# A minibinder for a Nocardioides nuclear transport factor 2 family protein

Target sequence: MEDHRSDIAALESLRWGALLDGDTAALEQLMHDDLAYTHSNGLVDTRTEFLTRLTSGQLRYADIETSDQSIRIHADTTVVTGHAVLTTGSTESRLITPIRYTAVWARTSDGWRHVAWHSSPATV

Starting binder: SIREEMEAIGAILQAARDKVVAARRKFMEEAKAKGLEGTEEYKRTVAEFEGKKDALQPLMRLYIPQ

Computed backbone of the complex, before any changes:
């Protein structure tokens, strides 16, 4: 049980890094095929829809600053909450979005997979 | 659909922001070529561009996925 906390922390670090790198192959490996990705604007993407935003260039993460991470393990499900400041777009056309988030990981026969994302705008 | 409409509005907002950025870049390049950087008129015009960019941020957060 306790070993899974460090595993989830490492997976979250890999997920943030893959977002910054636009590494859709890494993200696909981390994401459950049943993923529901709810953006801070309320739109919900499937895994394919989310990855297509990255490959098309519609969504590009230029910076991600995270804080207040909490990892809560419940059997085969792990819930991660926290705060992030997302910077998206090009160098001259940045969009800065503070959020609070919940990320859910499910244990599968092949390891832990990111199965749900939900964020809300934060004031800071 | 609501999804399609939100995507379309998001695209319009991104295009508007891109136009502001492009106009600001052109203004700054022309001002630099004429040696006008640092004048009060230059500073005021740059502030107007930044104001337009700032006004778009809350709308863009509403319609653009992050």
């Amino acid at each position: 049980m306790e070993d899974h906390r460090s595993d989830i922390a490492a997976l979250e670090s890999l997920r943030w890094g893959a977002l910054l790198d636009g590494d859709t192959a890494a993200l696909e490996q981390l994401m459950h095929d049943d993923l529901a990705y709810t953006h801070s604007n309320g739109l919900v993407d499937t895994r394919t829809e989310f990855l297509t935003r990255l490959t098309s260039g519609q969504l590009r993460y230029a910076d991600i600053e995270t804080s207040d991470q909490s990892i809560r393990i419940h059997a085969d499900t792990t819930v991660v909450t926290g705060h992030a400041v997302l910077t998206t777009g090009s160098t001259e056309s940045r969009l800065i979005t503070p959020i609070r988030y919940t990320a859910v990981w499910a244990r599968t026969s092949d390891g832990w997979r990111h199965v749900a994302w939900h964020s809300s705008p934060a004031t800071v | 659909s609501i999804r399609e409409e939100m995507e379309a509005i998001g695209a319009i907002l991104q295009a508007a922001r891109d136009k502001v950025v492009a106009a600001r870049r052109k203004f700054m390049e022309e001002a630099k070529a004429k040696g006008l950087e640092g004048t009060e008129e230059y500073k005021r015009t740059v502030a107007e561009f930044e104001g337009k960019k700032d006004a778009l941020q809350p709308l863009m957060r509403l319609y653009i996925p992050q």

All structures and outcomes here are computed predictions, not experimental measurements.

## Helix 1 at the target's S93 and R94

R17Q on the binder puts predicted binding far above the starting design. The arginine, in helix 1, lies against target S93 and R94 and hydrogen-bonds to the R94 backbone. Glutamine keeps that bond and adds one to S93, as does binder Q14. A shorter, neutral amide probably suits these polar groups better, and it removes a positive charge beside R94. This mutant becomes the running best.

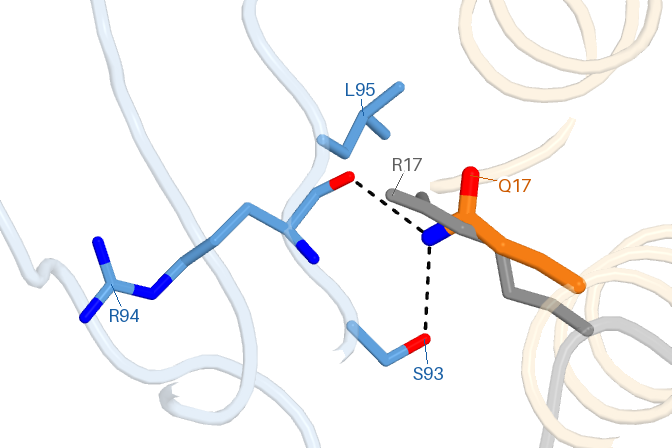
R17Q beside target S93, R94 and L95, with the old side chain gray, the new one orange and the target's residues blue. Each close-up shows one of several predicted models, with close polar atoms joined by dashes; the text goes by what most predictions agree on, which may be fewer bonds.

## The two ends of the binder

Our model estimates that E7Q+Q57D+R61L+P65T greatly diminishes binding. No reliable pose emerges, so we can only ask what is put at risk. Binder E7 forms a salt bridge with target R53, Q57 and R61 in helix 2 hydrogen-bond to the backbone of the target's R94–I96 strand, and P65 rests on target H39, L43 and R53. Leucine's side chain cannot hydrogen-bond, but no single replacement can be blamed.

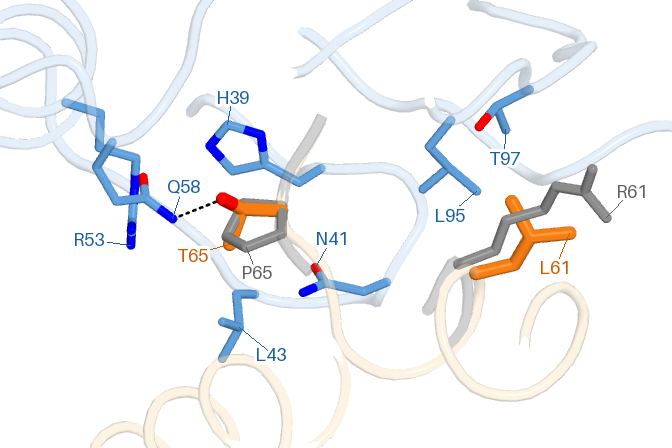
P65T and R61L, with target H39, L43, R53, L95 and T97.

With R3K+M6N+A15E+Q57N in place, predicted binding falls sharply, again without a dependable pose. In the running best, R3 engages target L43, V44, D45 and E49, M6 lies on L43, and A15 makes no lasting contact. Asparagine may be too polar at 6 or too short at 57, though the effects cannot be separated.

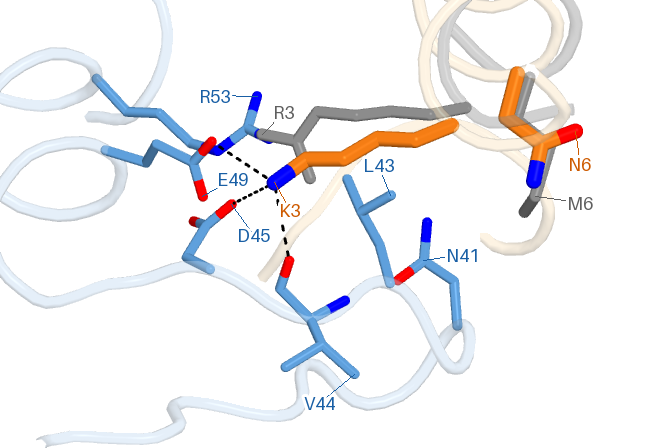
R3K and M6N near target L43, V44, D45 and E49.

## Along helix 1

With the running best as the baseline, V21A lowers predicted affinity. The valine touches both E92 and S93 in a target loop, whereas alanine reaches only E92 here. Binder Q17 now leans on S93, apparently without compensating.

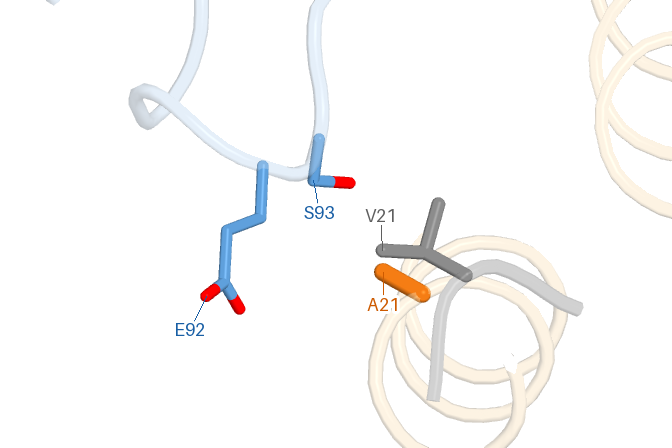
V21A opposite target E92 and S93.

K19E+V21A in the binder's first helix is predicted to disfavor binding. The contacts shift just as with V21A alone, and neither lysine nor glutamate at 19 steadily touches the target. The charge reversal offers no rescue.

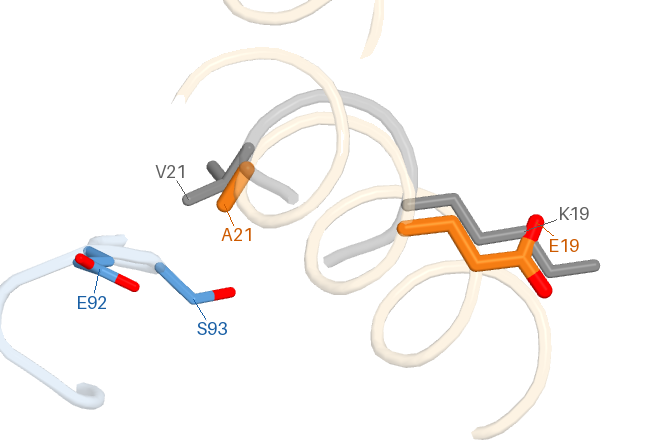
V21A and K19E, with target E92 and S93.

With R3L, the binder is expected to grip the target less well. Leucine preserves the packing on target L43 but gives up salt bridges to D45 and E49 and a hydrogen bond to the V44 backbone. Those interactions evidently outweigh any repulsion between the arginine and nearby target R53.

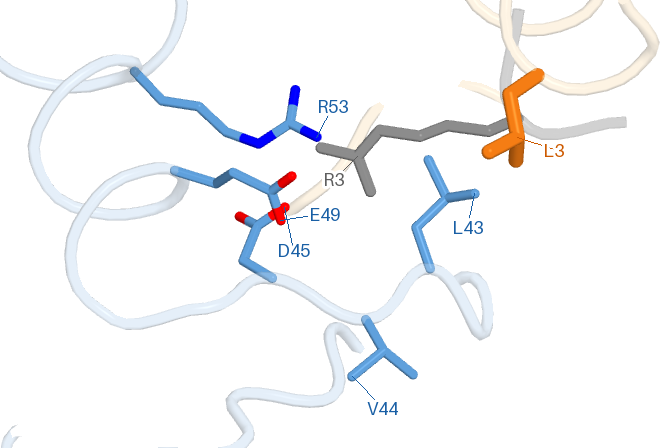
R3L among target L43, V44, D45, E49 and R53.

## Around the target's E92

V21A+K53I on the binder takes predicted binding above the running best. This time A21 touches both target E92 and S93, and binder R24 gains a hydrogen bond to the E92 backbone, while Q14 loses its bond to S93. Since V21A alone is unfavorable, K53I makes the difference in this pairing. Yet binder position 53, in helix 2, has no steady target contact as either residue. Isoleucine might alter how the helices settle, but the contacts don't establish that. Both replacements are carried forward.

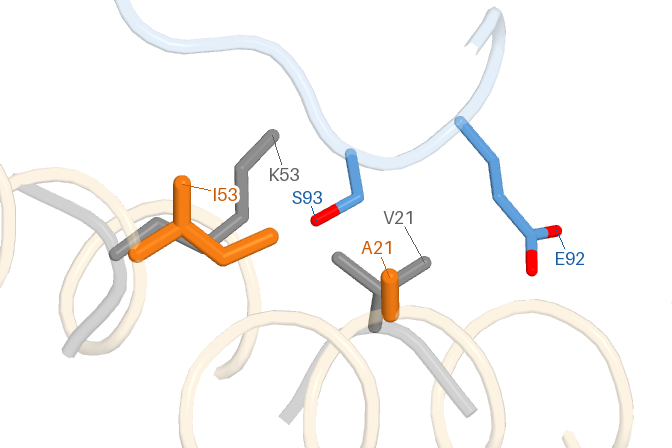
V21A and K53I, with target E92 and S93.

The model estimates that D18S+A21T+A22N+L62Q diminishes binding. S18 touches target E92 instead of hydrogen-bonding to S93 as aspartate does. T21 bonds to the E92 backbone, but R24 no longer does, and the salt bridge from R25 to E92 disappears. Positions 22 and 62 remain peripheral. The fresh contacts, including binder R61 on target L95, seem a poor exchange for the old network.

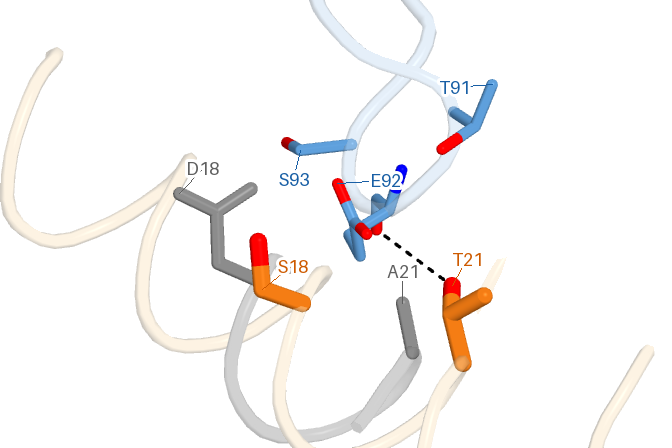
A21T and D18S beside target T91, E92 and S93.

With Q17H+A21V+K26E+K32E in place, modelled binding drops steeply. Histidine still hydrogen-bonds to target S93 but misses the R94 backbone. V21 touches only E92, and R24 loses its bond there. Positions 26 and 32 stay clear of the target, though they make the binder more negative. The missing backbone bonds are plausible culprits, but four replacements share the result.

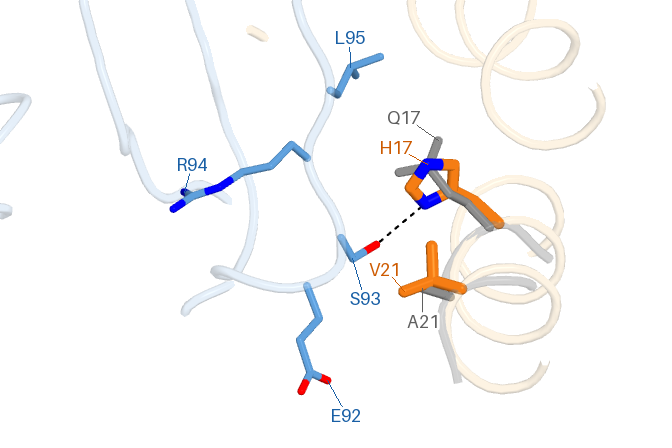
Q17H and A21V against target E92, S93, R94 and L95.

## The target's N41 and S93 loops

Relative to the running best, L62F keeps predicted affinity about at baseline. Leucine, late in helix 2, only grazes target N41. With phenylalanine, this position's backbone hydrogen-bonds to N41, but Y63 loses its own such bond, and binder M6 and E7 come off target L43. Gain and loss may roughly cancel, and leucine stays.

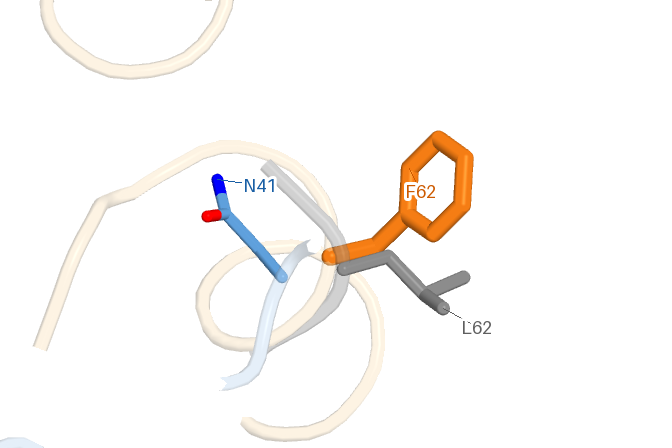
L62F next to target N41.

Q17V, within the binding region, strongly disfavors binding in the prediction. Valine touches target S93 but cannot make glutamine's hydrogen bonds to S93 and the R94 backbone, and binder E7 also slips off target L43. Of the residues tried at 17, only glutamine makes both bonds, which likely explains its advantage.

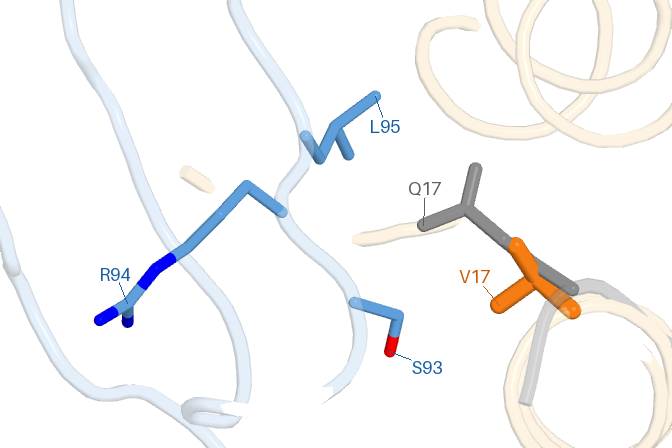
Q17V facing target S93, R94 and L95.

## The target's L43 patch and neighboring contacts

With M6T+K43E+L62A+P65A, the binder is predicted to grip the target better. Threonine takes over methionine's packing on target L43. In the tail, A65 keeps proline's contacts with target H39 and R53 but not L43. Position 62 still just brushes N41, and binder position 43 stays out of the interface. No new contact explains the gain, and no replacement can be singled out. All four join the running best.

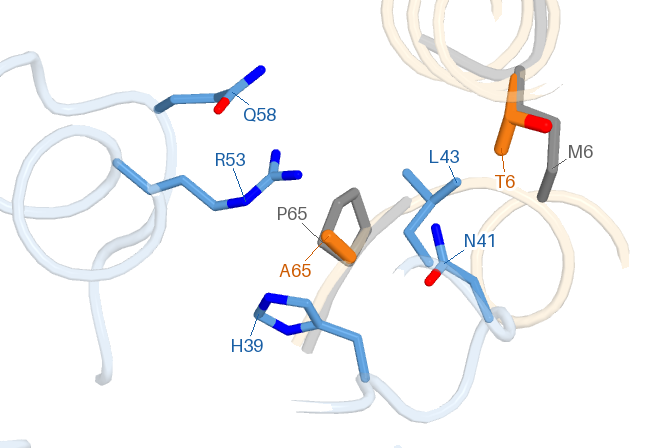
P65A and M6T near target H39, N41, L43 and R53.

E7L on the binder brings predicted binding below the running best. Leucine packs on target L43 as glutamate does, but cannot form the salt bridge with R53. The bridge from binder R3 to target E49 also goes, along with the hydrogen bond from Q66 to target T97. As at position 3, hydrophobic contact alone appears insufficient.

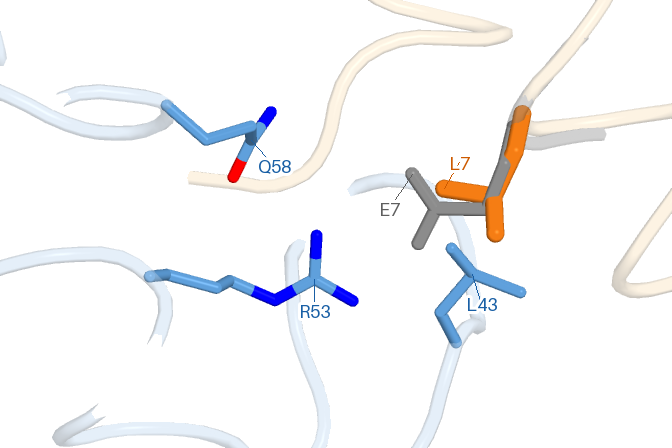
E7L beside target L43 and R53.

Our model estimates that R25L+Y63P+I64A+Q66I severely weakens binding, and it finds no convincing pose. In the running best, R25 pairs with target E92, the Y63 backbone bonds to N41, and I64 rests on L95. Q66 hydrogen-bonds to target T88 and T97 and, through the backbone, to H39. The replacements remove a charge, a backbone NH, hydrophobic bulk and a side-chain amide, any of which could matter.

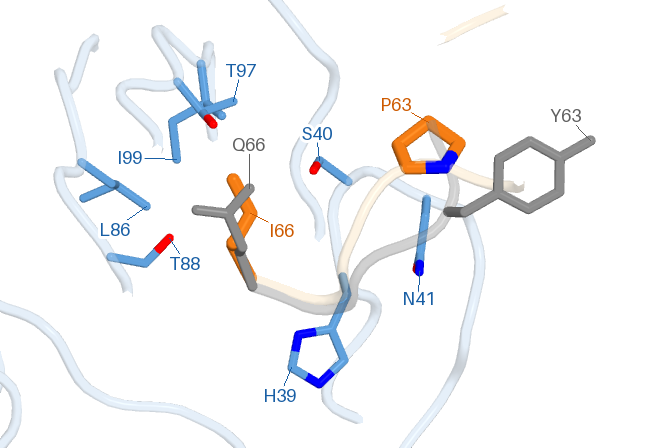
Q66I and Y63P, with target H39, S40, N41, T88 and T97.

With D18E in place, computed binding falls. Aspartate hydrogen-bonds to target S93, while glutamate hardly reaches it. Binder A21 also loses S93, and R24 its bond to the E92 backbone. The charge is unchanged, so the extra methylene probably spoils the geometry.

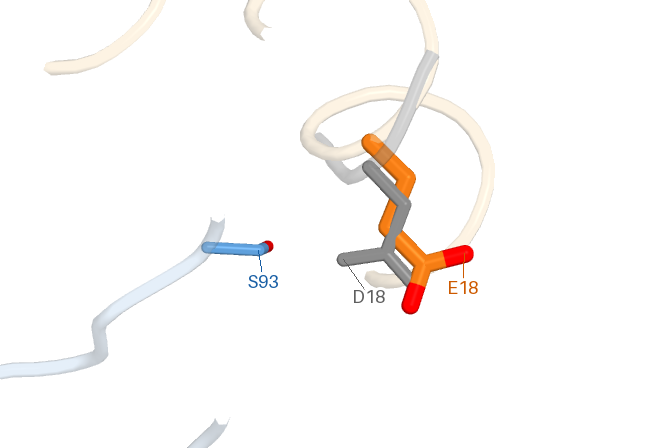
D18E next to target S93.

Against the running best, E7S+Q57Y+A65N+Q66M lowers predicted affinity by a wide margin, leaving no trustworthy pose. Serine lacks the charge that E7 offers target R53, and methionine is a poor substitute for the amide of Q66 beside T88 and T97. Tyrosine adds bulk where Q57 meets the R94–I96 backbone, as does asparagine where A65 meets H39 and R53. Their separate costs are unknown.

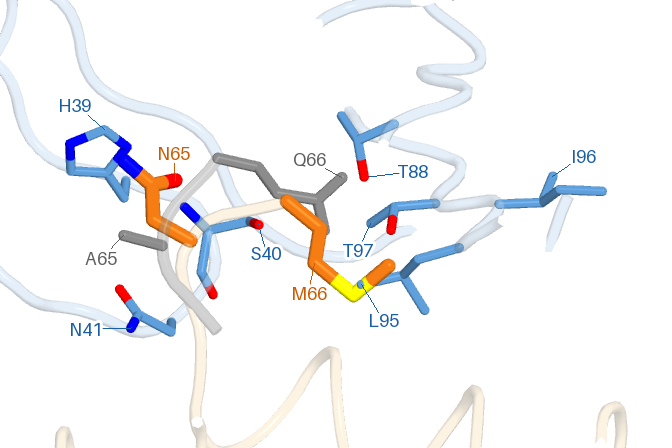
Q66M and A65N laid onto the earlier design's pose, with target H39, S40, T88, L95 and T97.

## What the target wants

The best design overall carries M6T+R17Q+V21A+K43E+K53I+L62A+P65A. Its interface is confidently modelled, and its predicted binding is far better than the starting design's.

Final binder: SIREETEAIGAILQAAQDKVAAARRKFMEEAKAKGLEGTEEYERTVAEFEGKIDALQPLMRAYIAQ

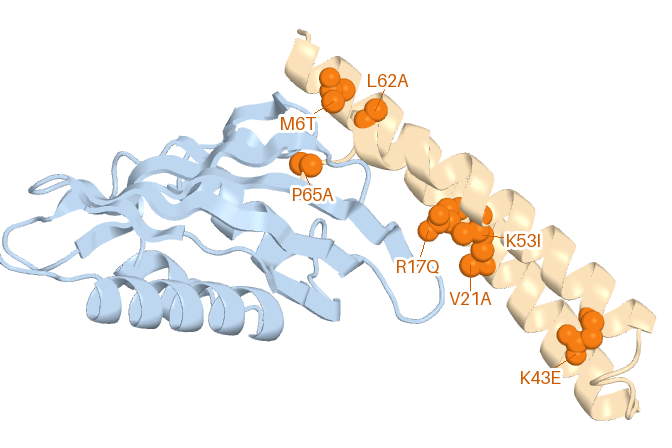
The final complex, with the target pale blue, the binder pale orange and the side chains that differ from the start as orange spheres.

The predictions favor precisely placed hydrogen bonds along the target's E92–R94 stretch: glutamine at binder position 17 and aspartate at 18, with R24 and R25 engaging E92. Alanine at 21 is favored only in company with isoleucine at 53.

Around target L43, they favor side chains that both pack and pair charges: arginine at 3 for D45 and E49, and glutamate at 7 for R53. Threonine at 6 and alanine at 62 and 65 are accommodated.

Helix 2 and the tail supply the rest, with Q57 and R61 bonding to the target's strand backbone, M60 and I64 covering L95, Y63 bonding to N41, and Q66 reaching T88 and T97. Keeping these is prudent, although none is tested singly. The clearest things the predictions advise against are hydrophobic replacements at 3, 7 or 17 and a longer acid at 18.